# Mutating a minibinder against Immunity protein 53

The target was Immunity protein 53 from an unclassified Pelosinus.

Target sequence: MNVIKLLEEWYISNCEGDWEHDWNVKIQSVDMLGWLISINLVDTRVDGKEFPVYKVERSVDDWVHCKVENSIFNGSGGAGNLEEILIVFITWLVKVDKNFRKKK

Starting binder sequence: NKKKKKKKKKKKRRLERMISKLNQEKDEIRFMKEVLEMQLGKYVRAMSPAQRQARLKILSAEEKVVDKMIAALEKQLQ

Folding the sequences together gives this model.
């Protein structure tokens, strides 16, 4: 699974027809965390869909915490956990956005 | 006339987008405060209680700045 390509495809599908909307997908390194990913879900096809909180703490260096609140996805993890945060988001997205990837 | 109504509608959409971006920033700050309180990660766990409280105070001050910006933009929508 190429989560970067899937994220790109999902982003494009939400931005079609409205150039004035800058949907914020933020991927940041943060000094006290590792990674922070913030994705604005407002007016997307998944806005309002339930997201089970994801929390894994395997060690002080290896952890992931993801939630959706107020139509915002926030995910954080240790320095080695960037891909896992994206996998968590994309896996949920494929489940709840029925029109995404239907053309298979 | 139609041009005036169209210009007012475009300005409203721009303001709503700015508010949406600020709400995202606010939720990022609130999420970071939660991670600090849960003591996730080696850097947060290495903080003394005083260091953690100082960082939480900084994040809370940033949140208040974002709240003021949102309030100012919402007033322009009225």
């Amino acid at each position: 699974m190429n989560v970067i390509k899937l994220l790109e495809e999902w982003y494009i599908s939400n931005c079609e027809g409205d150039w004035e909307h800058d949907w914020n997908v933020k991927i940041q390194s943060v000094d006290m965390l590792g990674w922070l990913i913030s994705i604005n879900l407002v007016d997307t096809r998944v806005d309002g869909k339930e997201f089970p909180v994801y929390k894994v703490e395997r060690s002080v260096d290896d952890w992931v915490h993801c939630k959706v609140e107020n139509s915002i996805f926030n995910g954080s993890g240790g320095a080695g956990n960037l891909e896992e945060i994206l996998i968590v988001f994309i896996t949920w997205l494929v489940k709840v956005d029925k029109n995404f990837r239907k053309k298979k | 006339n139609k041009k005036k109504k169209k210009k007012k509608k475009k300005k409203k959409r721009r303001l709503e987008r700015m508010i949406s971006k600020l709400n995202q920033e606010k939720d990022e700050i609130r999420f970071m405060k939660e991670v600090l309180e849960m003591q996730l990660g080696k850097y947060v766990r290495a903080m003394s209680p005083a260091q953690r409280q100082a960082r939480l105070k900084i994040l809370s001050a940033e949140e208040k700045v974002v709240d003021k910006m949102i309030a100012a933009l919402e007033k322009q929508l009225q």

All structures and effects on binding here were computed from predictions of the interface, and none was measured.

## Variant 1: Lys21Arg

Binder Lys21, in helix 1, lay against target Asp22 and Asn24 and formed a salt bridge with the aspartate. Where Lys21Arg was made, predicted affinity was roughly preserved, and the starting design remained the reference. The arginine found no steady partner, which suggested that the original bridge contributed little.

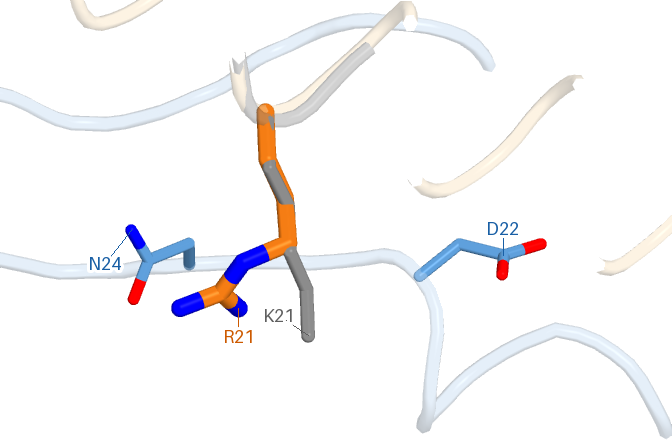
Lys21Arg is shown with the old side chain in gray, the new one in orange, and target Asp22 and Asn24 in blue. In every panel, a dashed line is a polar contact in that particular model; the text goes by what most predictions agree on, which may be fewer bonds.

## Variant 2: Val35Ser

Val35, further along binder helix 1, rested on target Leu33. With Val35Ser applied, predicted binding was greatly reduced. The binder could no longer be placed reliably on the target, probably because a small, polar serine was a poor substitute in a hydrophobic contact.

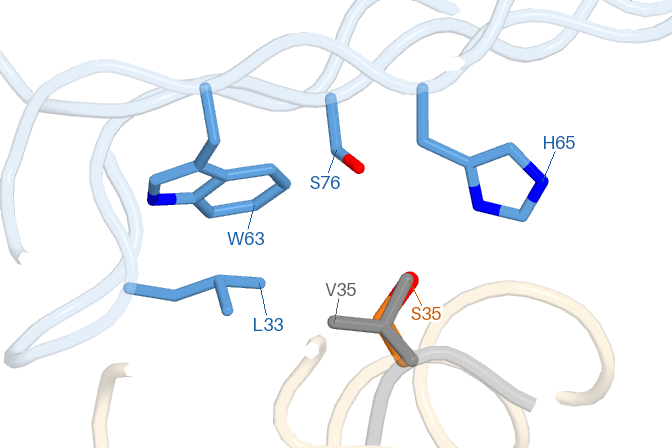
Val35Ser is shown with target Leu33, Trp63, His65 and Ser76.

## Variant 3: Arg45Lys

In binder helix 2, Arg45 paired with target Glu57 and leaned on Val60. Following Arg45Lys, computed binding was enhanced, and this variant became the reference. Lysine kept both interactions, while binder Gln24 lost a hydrogen bond to target Asn24. The contacts did not explain the gain.

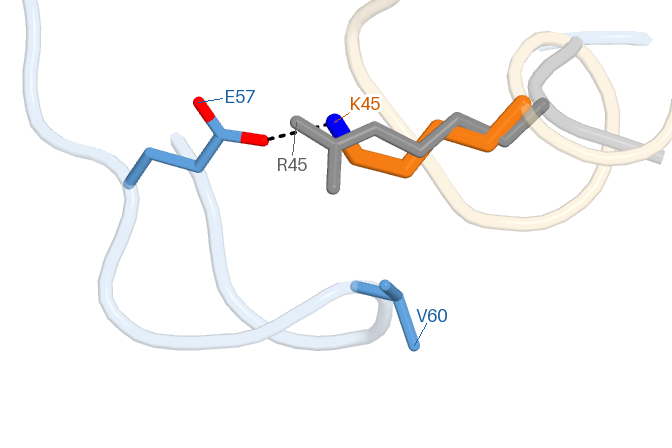
Arg45Lys appears beside target Glu57 and Val60.

## Variant 4: Arg17Glu

In the new reference, Arg17 of binder helix 1 lay against target Asp22 in a salt bridge. The Arg17Glu variant was predicted to bind far less tightly than the reference. No trustworthy arrangement of the complex emerged, and the charge reversal had likely turned attraction into repulsion beside an acidic target loop.

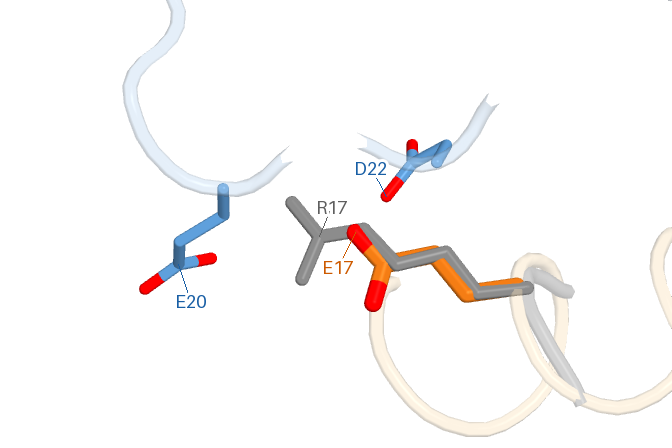
Arg17Glu is overlaid on the reference pose, with target Glu20 and Asp22.

## Variant 5: Phe31Thr

Phe31, in binder helix 1, spread across the target's strands, touching Leu36, His65, Lys67, Asn74, Gly75 and Ser76. Where Phe31Thr was made, modelled affinity fell steeply. Threonine reached only Leu36 and Asn74. Target Glu69 also lost its bridge to binder Arg30 and ended up near the like charge of binder Glu34. A short side chain apparently could not cover the surface that the flat ring had occupied.

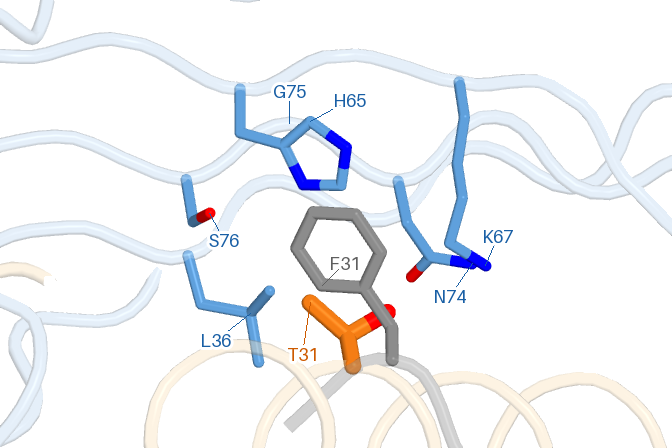
Phe31Thr is shown among target Leu36, His65, Lys67, Asn74, Gly75 and Ser76.

## Variant 6: Gln39Met

Gln39, in the loop after binder helix 1, only grazed target Glu57. With Gln39Met applied, binding was expected to be much weaker. Methionine settled against target Leu33 and Trp63, and the binder shifted. Its Tyr43 reached target Val60, but its Gln24 lost hydrogen bonds to the target backbone at Asn24 and Ser38, and its Arg30 lost the bridge to target Glu69. The new hydrophobic contact may have pulled helix 1 away from its polar partners.

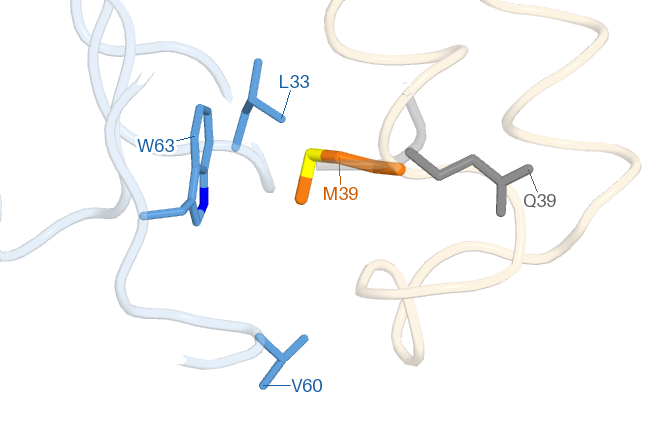
Gln39Met is drawn with target Leu33, Val60 and Trp63.

## Variant 7: Ser20His and Met47Tyr

Ser20 in binder helix 1 hydrogen-bonded to target Asn40, while Met47, in a binder loop, touched target Met32. Following Ser20His and Met47Tyr, predicted binding was sharply reduced. The binder's placement became uncertain. Either bulkier ring could have crowded the interface, but their effects could not be separated.

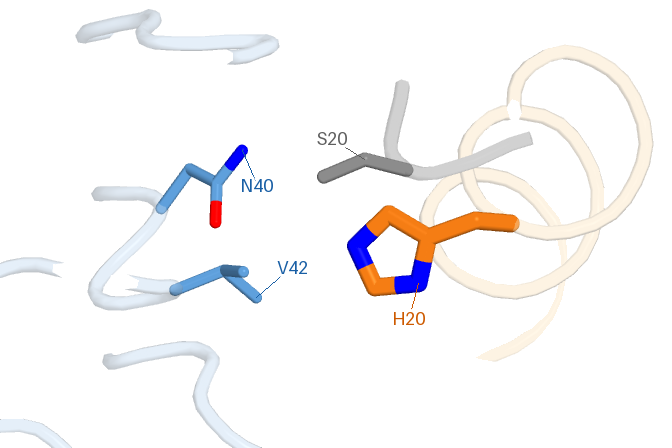
Ser20His is shown with target Asn40 and Val42.

## Variant 8: Leu40Phe

Leu40, in the loop between binder helices 1 and 2, nestled against target Trp63 and His65. The modelled complex with the Leu40Phe variant was less tight than the reference complex. Phenylalanine kept Trp63 but traded His65 for target Lys55 and Glu57, and binder Met32 exchanged its contact with target Met32 for one with Leu33. The larger, stiffer ring perhaps fitted poorly where leucine had sat.

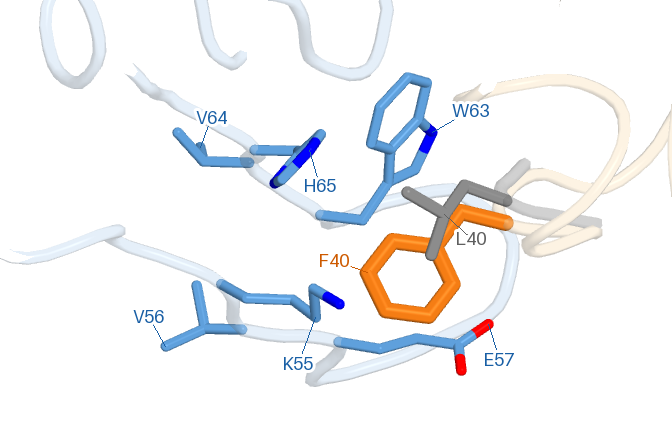
Leu40Phe appears with target Lys55, Glu57, Trp63 and His65.

## Variant 9: Lys21Ser and Glu34Thr

On binder helix 1, Lys21 only brushed target Asp22 in this reference, whereas Glu34 formed a salt bridge with target Lys67. Where Lys21Ser and Glu34Thr were made together, computed affinity dropped a long way. The complex was too uncertain to read contacts from. Removing the acidic partner of Lys67 was a plausible cause, although a contribution from Lys21Ser could not be excluded.

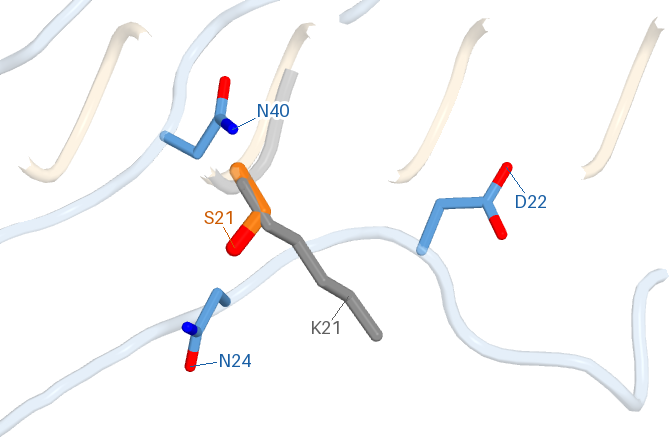
Lys21Ser is superimposed on the reference pose, with target Asp22, Asn24 and Asn40.

## Variant 10: Glu34His and Leu36Ile

Binder Glu34 paired with target Lys67, and nearby in helix 1, Leu36 lay on target Met32. With Glu34His and Leu36Ile applied, modelled binding was greatly reduced. Histidine hydrogen-bonded to target His65 in place of the salt bridge, and isoleucine merely skimmed target Leu33. Binder Met32 and Arg55 stopped packing against target Met32, and binder Val35 left Leu33. Lost charge pairing and looser packing probably both mattered, though neither mutation could be singled out.

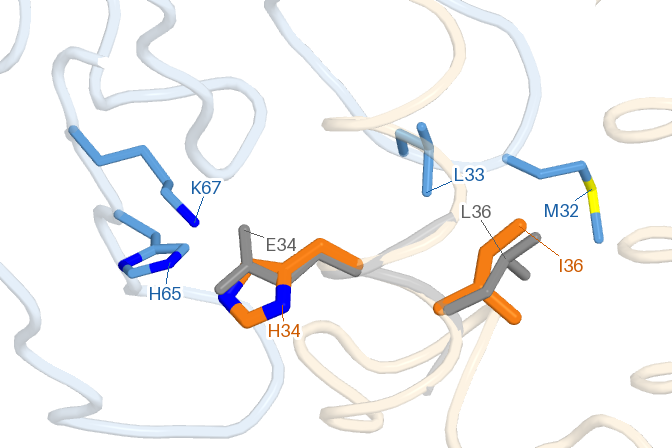
Glu34His and Leu36Ile are shown with target Met32, Leu33, His65 and Lys67.

## Variant 11: Asn23Met and Met38Arg

In binder helix 1, Asn23 made glancing contact with target Ile72, and Met38 lay against target Lys55 and His65. Following Asn23Met and Met38Arg, binding was predicted to be far weaker. There was no dependable docked structure. Arginine may have been repelled by Lys55, but the methionine at position 23 could also have contributed.

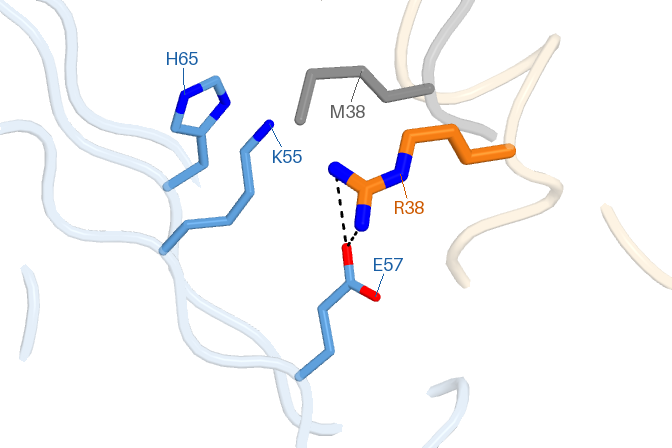
Met38Arg is drawn with target Lys55, Glu57 and His65.

## Variant 12: Phe31Leu and Gln39Gly

Binder Phe31 covered the strand surface around target Leu36, His65 and Gly75, while the binder's loop residue Gln39 scarcely reached target Glu57. The variant carrying Phe31Leu and Gln39Gly was computed to bind much less tightly than the reference. Its position on the target was poorly defined. Loss of the ring would fit the Phe31Thr result, although glycine might also have loosened the loop.

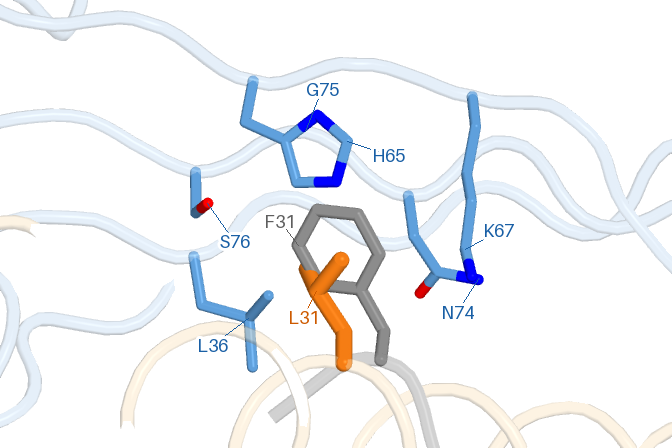
Phe31Leu appears among target Leu36, His65, Lys67, Asn74, Gly75 and Ser76.

## Variant 13: Glu34Ser

Here binder Glu34, the helix 1 partner of target Lys67, was changed alone. Where Glu34Ser was made, predicted affinity declined. Serine held no lasting contact, and binder Met32 parted from target Met32, although binder Gln24 regained its hydrogen bond to target Asn24. This supported a role for the salt bridge, which every replacement of Glu34 had removed.

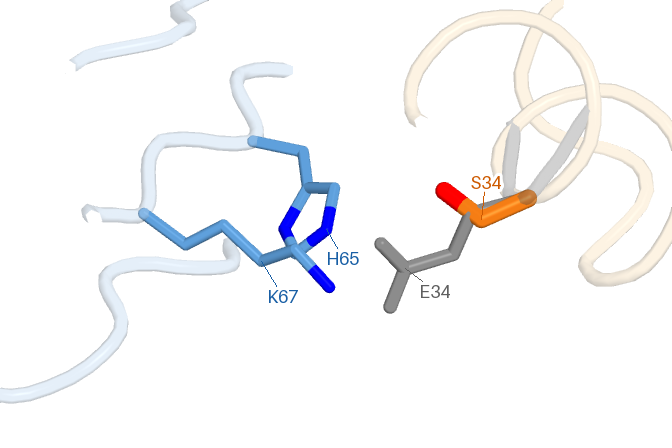
Glu34Ser is shown beside target His65 and Lys67.

## Variant 14: Glu28Asp

Glu28 of binder helix 1 lay against target Lys26 and Ser38, forming a salt bridge and a hydrogen bond, respectively. With Glu28Asp applied, computed binding was severely reduced. Aspartate kept both polar links and added one to target Asn74, but lost the packing. Binder Arg13 and Glu25 gained bridges to target Glu20 and Lys26, whereas binder Arg30 lost target Glu69, and binder Met32 and Arg55 no longer rested on target Met32. The shorter acid may have reached its partners at the expense of the fit elsewhere.

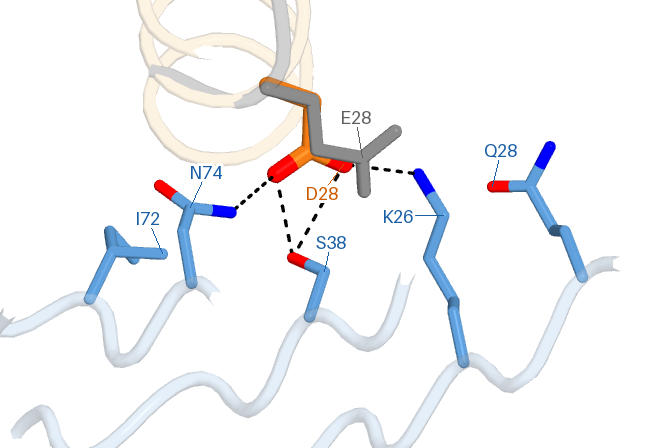
Glu28Asp is drawn with target Lys26, Gln28, Ser38, Ile72 and Asn74.

## Variant 15: Met32Leu and Tyr43Phe

The binder's Met32, in helix 1, touched target Met32 and Leu36, and its Tyr43, in helix 2, also met target Met32. Following Met32Leu and Tyr43Phe, predicted binding was essentially unaltered, and neither mutation was kept. Leucine retained only target Leu36, while phenylalanine stayed on target Met32. Binder Arg13 gained a bridge to target Glu20, and binder Gln24 a hydrogen bond to target Asn24. The tyrosine hydroxyl and the methionine's reach seemed dispensable, at least in combination.

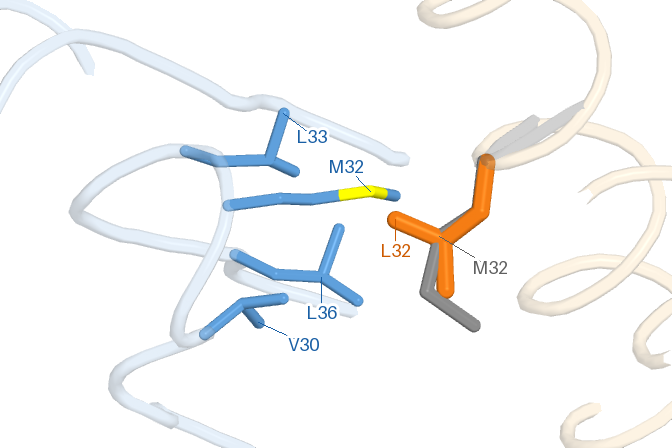
Met32Leu appears with target Val30, Met32, Leu33 and Leu36.

## Variant 16: Asp27Ser and Lys42Arg

Asp27 in binder helix 1 touched target Ile72 and hydrogen-bonded to Asn70, but sat near the like charge of Glu69. Lys42 in binder helix 2 lay against target Val60 and Asp61, with a backbone hydrogen bond to the former and a salt bridge to the latter. The variant carrying Asp27Ser and Lys42Arg was predicted to bind more tightly than the reference, and replaced it.

Serine stayed on Ile72 and hydrogen-bonded to target Asn74 instead of Asn70. Arginine kept the backbone bond and the bridge, and binder Glu34 now also packed against target Lys67. Relief of repulsion near Glu69 was a reasonable explanation, but neither mutation was tested alone.

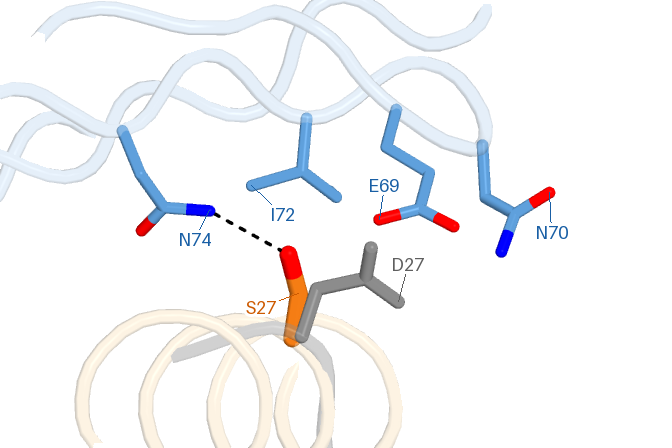
Asp27Ser is shown with target Glu69, Asn70, Ile72 and Asn74.

## What the target wanted from a binder

The best design carried Asp27Ser, Lys42Arg and Arg45Lys. Its interface was modelled with confidence, and its predicted binding was far better than that of the starting design.

Final binder sequence: NKKKKKKKKKKKRRLERMISKLNQEKSEIRFMKEVLEMQLGRYVKAMSPAQRQARLKILSAEEKVVDKMIAALEKQLQ

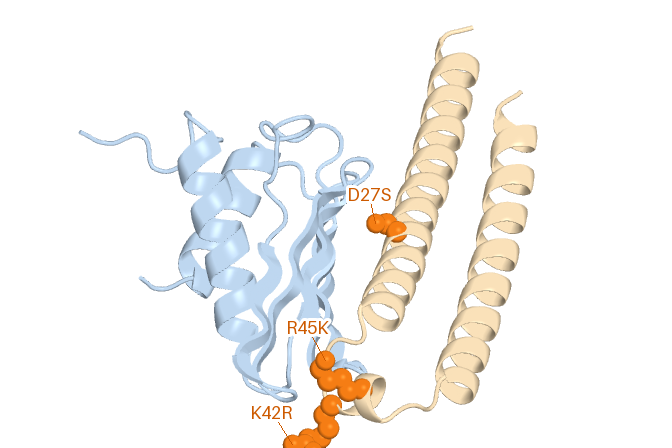
The whole final complex is shown with the target in pale blue, the binder in pale orange, and the side chains changed by Asp27Ser, Lys42Arg and Arg45Lys as orange spheres.

The predictions favored a helix laid across the target's strands, with an aromatic ring at binder position 31. Beside it, they favored hydrophobic side chains of matching size: Val35 against target Leu33, Leu40 against target Trp63 and His65, and, less certainly, Met38 against target Lys55 and His65. Binder positions 32 and 43 tolerated a pair of conservative hydrophobic replacements.

Around this core, the preferred designs complemented the target's charges. Binder Glu28 and Glu34 met target Lys26 and Lys67, with glutamate's full length apparently needed at 28. Binder Arg17, Arg42 and Lys45 faced target Asp22, Asp61 and Glu57, respectively. In the best design, Gln24 also hydrogen-bonded to the target backbone, and a small neutral residue occupied position 27.

The predictions argued against shrinking binder Phe31, making Val35 polar, enlarging Leu40, removing the charge of Glu34 or placing an acid at position 17. They also disfavored new contacts gained at the cost of existing ones, as with Gln39Met and Glu28Asp.